An exposed helix lined with aromatic and aliphatic side chains, lying beside the open edge of a strand, posed two chemical problems at once. A binder had to shield greasy surface from water while also supplying partners for backbone hydrogen bonds. This site belonged to a putative pterin-4-alpha-carbinolamine dehydratase from a Pseudonocardiales bacterium, and the binder was a 63-residue miniprotein. All structures and effects on binding described here came from computer prediction, not from experiments.

Target sequence: MSARDLATRSCKDCTPGAERLEDAQAAELHLQIDAAWERAADQVIRRVFTFSNFREPFALATQIALLAESQGHHPDLEVSWGKLTVTFTTHHAGGLTESDFVMAAKIDAFAPT

Starting binder sequence: NEIEEFLEYFELKVSEMAKKLGGGSEKLYEKLKKLINKAIDMMEEAGKKFFEEIYFKIKFPRN

Co-folded model of the target and the binder:
């Protein structure tokens, strides 16, 4: 499954009872998103974007917020001068689900490289 | 000036995303733009500290 295929899925179409991924499943999906995403103990995925100003991380965070609202699956966003941290997890599953990786893949499609 | 550059960049990037997503996202973008303009007006009255020490965290714990 390619990163392009993953990014085209809709989080709204994911089942409400989506189950927590096994480590091997999460590892496989991790290969389909940008290598800058880090996966911590199969609990979260997180990416840090760095910039040399405030406007870029703020605008990127706003783009991600709009996307998250449209998909019904939201990150924790932390914005400061020169930095944006994006963290996904699925609280009701107690860890990572496919939706976390779908969101990461969608962000990869428009985030700066 | 610095605020004008910020607003121009924000509008460019965020309006593109809002148009791509359509519908509700465009409405949300318009509301955000109004709120940002109000916040900037307040910053100018308060000496423009917004860009020097702004930090915020948005958390959605109910996925």
């Amino acid at each position: 499954m390619s990163a392009r295929d993953l990014a085209t899925r809709s989080c709204k179409d994911c089942t409400p009872g989506a189950e927590r991924l096994e480590d091997a499943q999460a590892a496989e999906l991790h290969l389909q998103i940008d290598a800058a995403w880090e996966r911590a103990a199969d609990q979260v995925i997180r990416r840090v974007f760095t910039f040399s100003n405030f406007r870029e991380p703020f605008a990127l965070a706003t783009q991600i917020a709009l996307l998250a609202e449209s998909q019904g699956h939201h990150p924790d966003l932390e914005v400061s001068w020169g930095k944006l941290t994006v963290t996904f997890t699925t609280h009701h599953a107690g860890g990572l689900t496919e939706s976390d990786f779908v969101m990461a893949a969608k962000i990869d499609a428009f985030a700066p490289t | 000036n610095e605020i004008e550059e910020f607003l121009e960049y924000f509008e460019l990037k965020v309006s593109e995303m809002a148009k791509k997503l359509g519908g509700g996202s465009e409405k949300l973008y318009e509301k955000l733009k109004k709120l940002i303009n109000k916040a900037i007006d307040m910053m100018e009255e308060a000496g423009k500290k917004f860009f020097e020490e702004i930090y915020f965290k948005i958390k959605f714990p109910r996925n």

At the start, the binder's two helices lay against the target helix running through Phe54 to Ser70, and its short strand paired with target Leu77 and Val79. Each step mutated the binder alone, starting from the best design so far and being compared with it.

The first step changed tyrosine 9 to phenylalanine, phenylalanine 10 to leucine and serine 25 to lysine, and the modelled interaction got much weaker. In the first helix, Tyr9 had lain against target Arg55, Glu56 and Ala59, and Phe10 against target Phe58 and Thr62, while Ser25 sat in a peripheral loop. The variant could not be placed reliably, so the cause remained open.

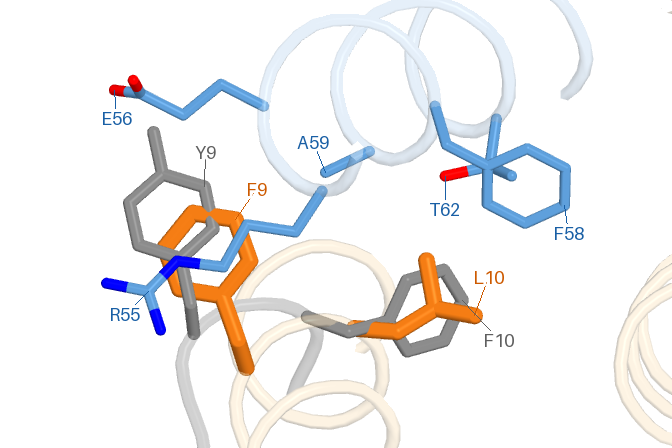
Tyrosine 9 to phenylalanine and phenylalanine 10 to leucine near target Arg55, Phe58 and Thr62, with old side chains gray, new ones orange and target residues blue. Dashes in these pictures mark polar contacts in a single prediction; only those that persist from model to model count as bonds in the text.

Leucine 28 to valine, in the second helix, was predicted to weaken binding. The leucine had reached target Leu66 and Glu69. No dependable pose emerged, but valine is shorter and less comfortable in helices, and either property could have mattered.

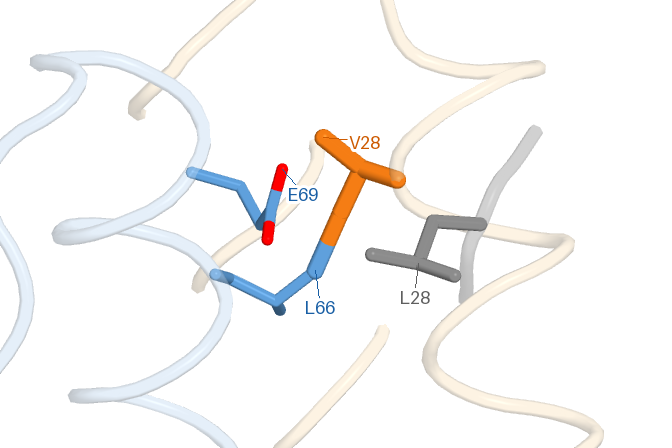
Leucine 28 to valine beside target Leu66 and Glu69.

With leucine 21 to tyrosine, isoleucine 54 to valine and asparagine 63 to glutamine, the modelled interface deteriorated sharply. Leu21 had covered target Leu66, Leu67 and Ser70, and the binder's Ile54 had met target Phe54. The terminal Asn63 had hydrogen-bonded to the backbone of target His74, Thr89 and His92. The variant's position was uncertain, and the three effects were inseparable.

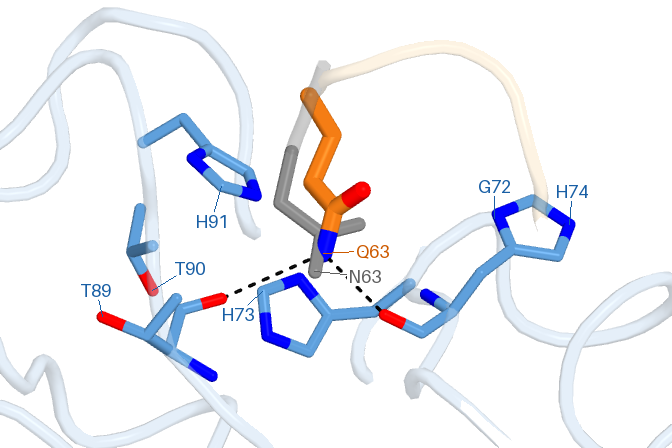
Asparagine 63 to glutamine near target His73, His74 and Thr89.

Phenylalanine 6 to leucine was predicted to be strongly deleterious. This first-helix ring had nestled among target Phe54, Arg55 and Phe58, and without it no convincing complex formed in the model. Leucine is also hydrophobic, which suggested that the ring's size and flat face mattered.

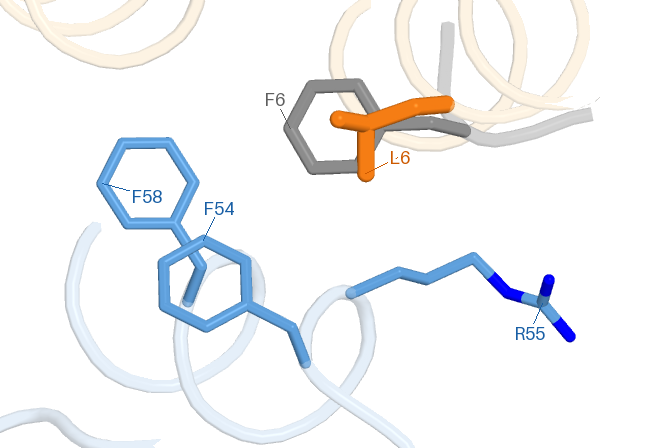
Phenylalanine 6 to leucine among target Phe54, Arg55 and Phe58.

Next came phenylalanine 51 to isoleucine, phenylalanine 60 to glutamine and arginine 62 to tyrosine, together predicted to diminish binding. In the binder's loops, Phe51 had touched target Phe54, Phe60 had rested on target His74 and Pro75, and Arg62 had grazed target His91. Losing two rings may have cost nonpolar contact, although the new pose was too doubtful to tell.

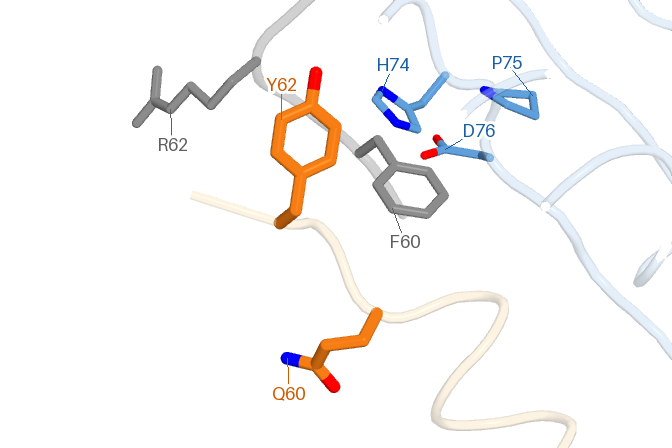
Arginine 62 to tyrosine and phenylalanine 60 to glutamine, overlaid on the earlier pose near target His74, Pro75 and Asp76.

Methionine 17 to phenylalanine was predicted to strengthen binding. From the first helix, methionine had contacted target Gln63, Leu66 and Phe110. The ring kept Gln63 and Phe110 and met Leu67 in place of Leu66. A broad, rigid side chain probably filled this largely nonpolar patch better than a flexible one. The variant became the best design so far.

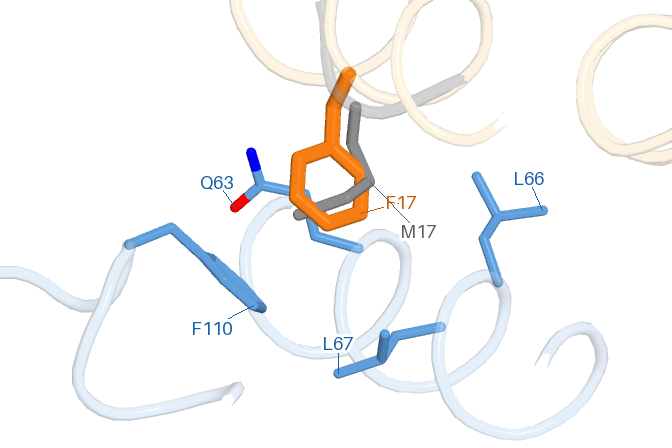
Methionine 17 to phenylalanine with target Gln63, Leu66, Leu67 and Phe110.

When phenylalanine 17 to serine was combined with leucine 21 to valine and isoleucine 36 to tryptophan, the modelled interaction became far weaker, with no trustworthy pose. The first two mutations shrank side chains covering target Leu67 and its neighbours, and the third added bulk where Ile36 had met target Phe58. Lost packing and crowding were both plausible.

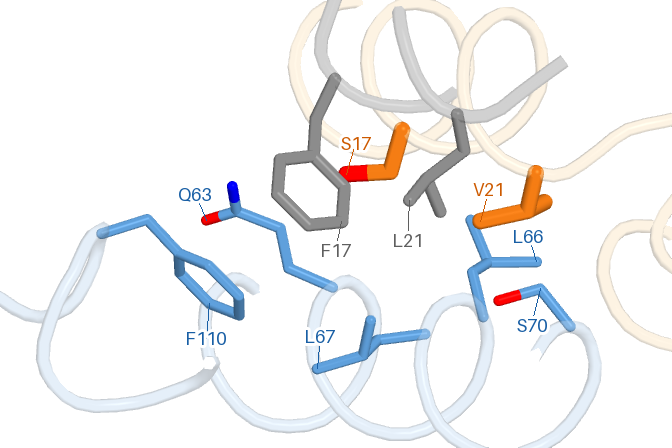
Leucine 21 to valine and phenylalanine 17 to serine near target Leu66, Leu67 and Phe110.

On its own, leucine 21 to tyrosine was predicted to diminish binding greatly. Leucine had fitted against target Leu66 and Leu67, whereas the variant found no well-defined position. A longer ring with a polar tip apparently suited this aliphatic surface poorly.

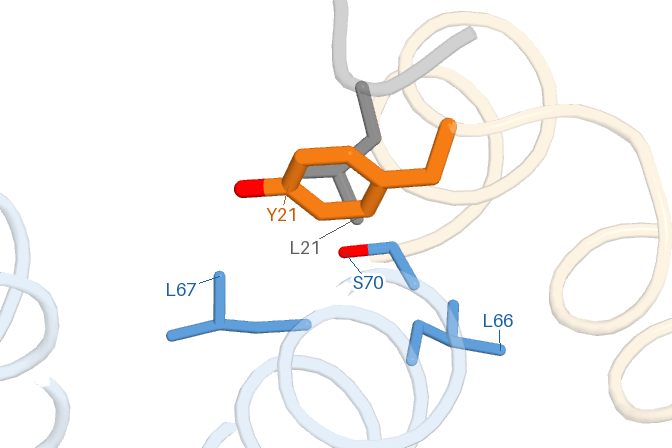
Leucine 21 to tyrosine beside target Leu66, Leu67 and Ser70.

Serine 25 to valine, phenylalanine 56 to leucine and asparagine 63 to glutamine were together predicted to be neutral, and were not kept. Val25 gained contact with target Ser70. In the strand, Leu56 lost side-chain contact with target Val79 but preserved the backbone hydrogen bond to it and the packing against target Phe58. Gln63 gave up asparagine's hydrogen bonds, so either those mattered little or gains offset them.

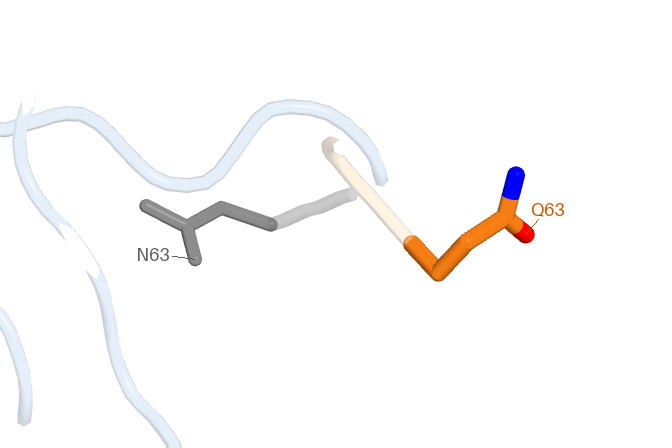
Asparagine 63 to glutamine, with the old binder overlaid on the new pose and no target residue near enough to draw.

After leucine 32 to phenylalanine, phenylalanine 51 to proline and asparagine 63 to glutamine, the modelled interface improved greatly. Leu32, in the second helix, had only brushed target Thr62 and Leu66, but Phe32 spread across target Phe58, Ala61, Thr62 and Ala65. Binder Leu28 and Leu35 also gained contacts with that helix, although Phe10 and Val14 left target Ala59. Pro51 no longer reached target Phe54, and Gln63 again lacked the hydrogen bonds.

Small alanines leave room for a ring, making Phe32 an appealing explanation, but no variant isolated it. All three mutations passed into the new best design so far.

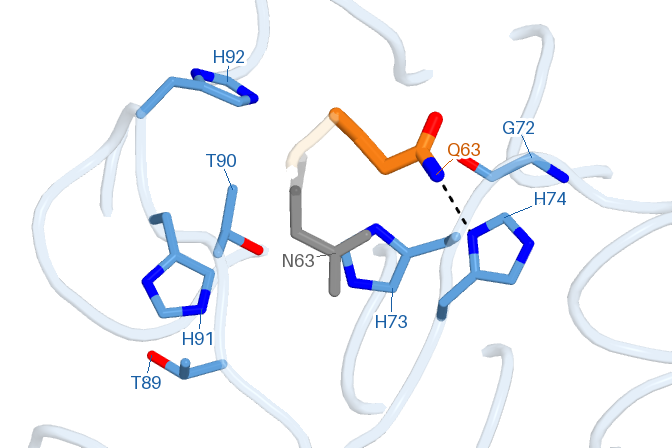
Asparagine 63 to glutamine near target Gly72, His73, His74 and His92.

Leucine 21 to tyrosine, glycine 23 to aspartate and alanine 39 to leucine were predicted to weaken binding. Tyr21 added target Ser70 to its contacts, Leu39 reached target Phe54, and Asp23 stayed clear of the target. However, binder Phe17 lost target Leu67, and binder Ile58 lost target Leu77. The new contacts may have come at the expense of better ones.

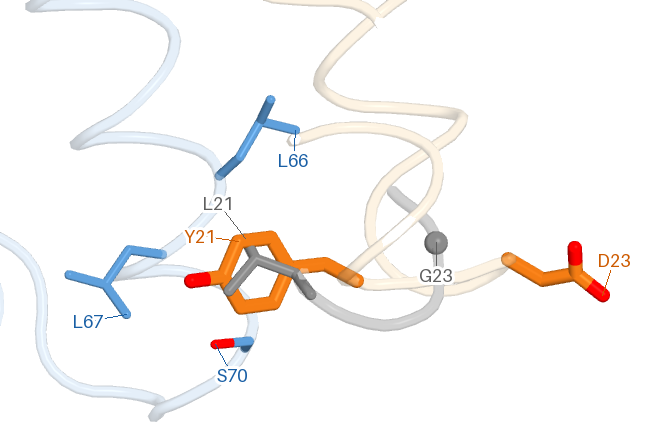
Leucine 21 to tyrosine and glycine 23 to aspartate near target Leu66, Leu67 and Ser70.

The modelled interaction got much weaker with leucine 21 to tyrosine, glycine 24 to lysine and phenylalanine 50 to aspartate. Binder Phe17 again lost target Leu67, hinting that the tyrosine competed for its space, and Lys24 merely skimmed target Glu69. The loop residue Phe50 had lain against target Phe54, a contact that aspartate did not maintain.

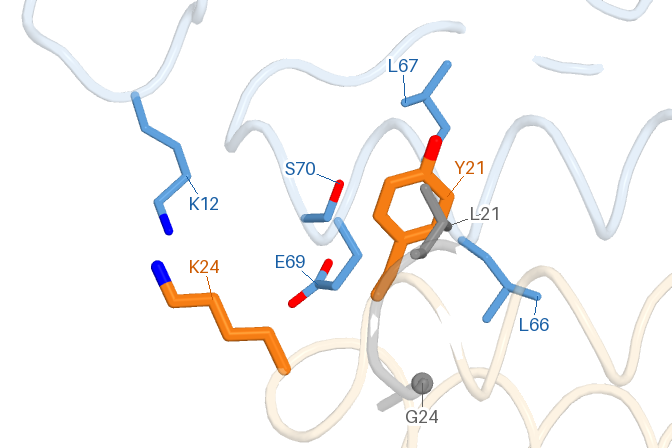
Leucine 21 to tyrosine and glycine 24 to lysine near target Leu66, Leu67 and Glu69.

Glutamate 52 to lysine left predicted binding essentially unchanged and was not adopted. Lysine lay against target Trp81, which glutamate had scarcely reached. This loop position seemed to accept either charge.

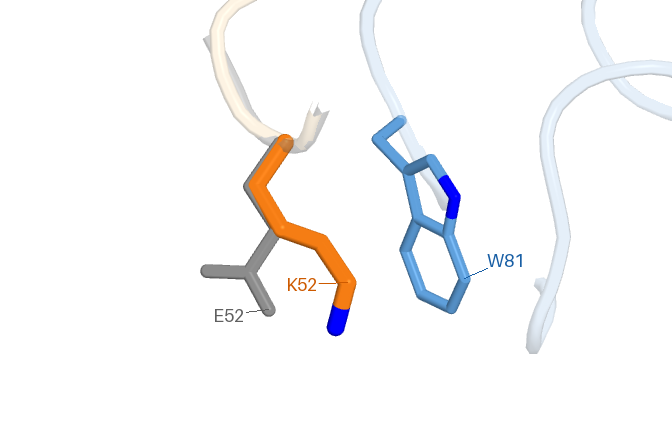
Glutamate 52 to lysine beside target Trp81.

Combining leucine 21 to tyrosine, phenylalanine 50 to aspartate and phenylalanine 56 to leucine was predicted to be highly deleterious. Leu56 retained its contacts with target Phe54 and Phe58 and its strand pairing. Suspicion therefore fell more on Asp50, which left target Phe54, and on Tyr21, which lost target Leu66 while binder Phe17 lost target Leu67.

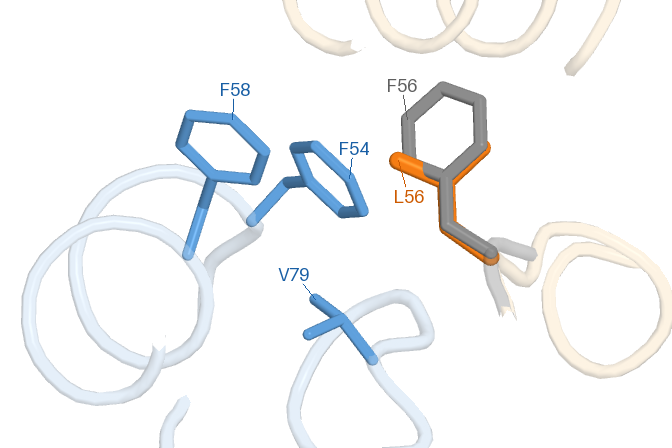
Phenylalanine 56 to leucine with target Phe54, Phe58 and Val79.

Phenylalanine 6 to methionine was predicted to weaken binding severely, and the model could not settle on a pose. Like leucine, methionine offers nonpolar surface but no ring. Both results pointed to a need for aromatic packing among target Phe54, Arg55 and Phe58.

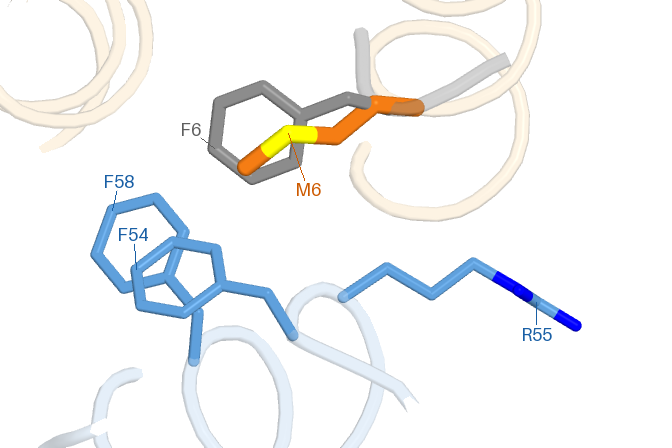
Phenylalanine 6 to methionine among target Phe54, Arg55 and Phe58.

The modelled interface deteriorated markedly with phenylalanine 50 to glutamate, proline 51 to alanine and tyrosine 55 to leucine. Glu50 did not hold on to target Phe54, and Ala51, like proline, only brushed target Trp81. Leu55 still touched target Glu78 but could not reproduce tyrosine's hydrogen bond. Binder Phe32 also lost target Phe58 and Ala61, suggesting a wider shift that could not be assigned to one mutation.

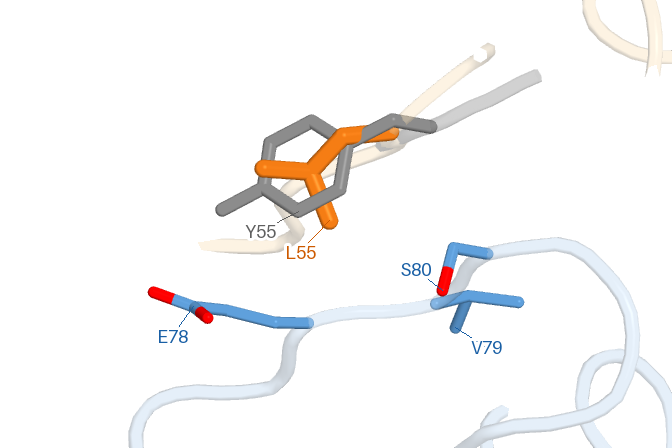
Tyrosine 55 to leucine near target Glu78, Val79 and Ser80.

Phenylalanine 17 to threonine, leucine 21 to valine and phenylalanine 56 to arginine were predicted to diminish binding drastically. No credible pose remained. The mutations reduced the cover over target Leu66, Leu67 and Phe110 and put a charge where a ring had met target Phe54 and Phe58. Any of them might have contributed.

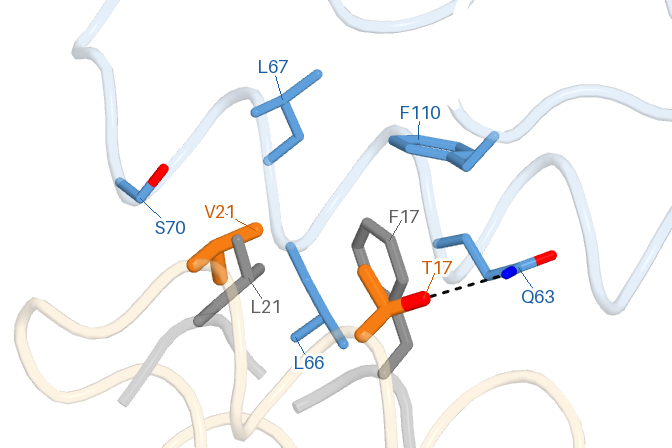
Phenylalanine 17 to threonine and leucine 21 to valine near target Leu66, Leu67 and Phe110.

Arginine 62 to asparagine was predicted to be neutral and was not carried forward. The shorter side chain lost contact with target His91, so that contact near the binder's end appeared dispensable.

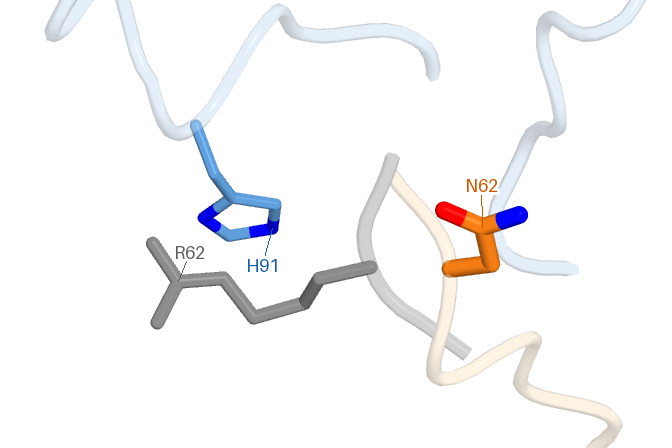
Arginine 62 to asparagine beside target His91.

With phenylalanine 50 to aspartate alone, the modelled interaction became far weaker and the pose unreliable. A carboxylate is costly to strip of water and a poor partner for the ring of target Phe54. That reading fitted every variant with an acidic residue here.

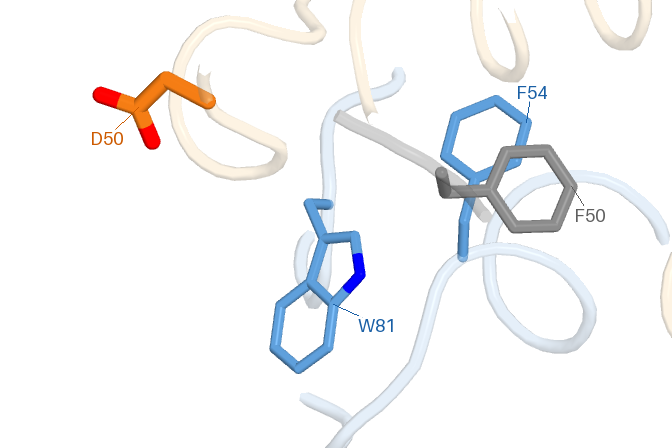
Phenylalanine 50 to aspartate, overlaid on the earlier pose near target Phe54 and Trp81.

The best design overall carried methionine 17 to phenylalanine, leucine 32 to phenylalanine, phenylalanine 51 to proline and asparagine 63 to glutamine. Its interface was modelled with confidence, and it was predicted to bind much more strongly than the starting design.

Final binder sequence: NEIEEFLEYFELKVSEFAKKLGGGSEKLYEKFKKLINKAIDMMEEAGKKFPEEIYFKIKFPRQ

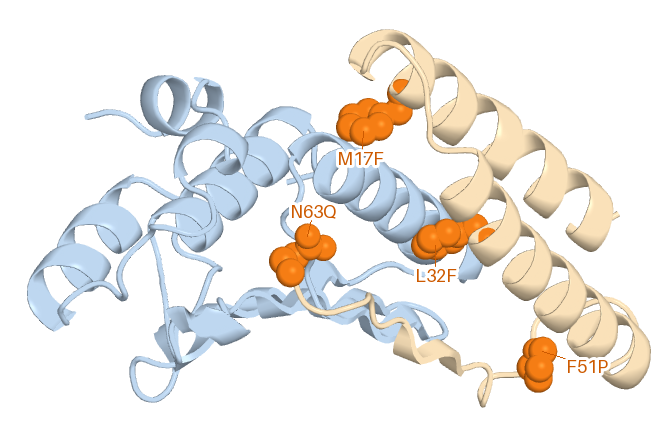
The final complex, with the target pale blue, the binder pale orange and side chains that differ from the start as orange spheres.

The predictions favored well-fitted hydrophobic cover along the target helix. Single mutations supported phenylalanine at binder positions 6 and 50, around target Phe54, and at 17, against target Leu67 and Phe110. They also supported leucine at binder positions 21 and 28, beside target Leu66. Phenylalanine at 32, over target Ala61 and Ala65, looked favorable but was tested only with other mutations.

Along the strand, the favored design paired its backbone with target Leu77 and Val79, with a hydrophobic residue at binder position 56 and Tyr55 hydrogen-bonding to target Glu78. Binder positions 52 and 62, and probably 63, were tolerant. The predictions argued against swapping the ring at binder position 6 for leucine or methionine, placing tyrosine at 21, shortening Leu28, or putting an acidic side chain at 50.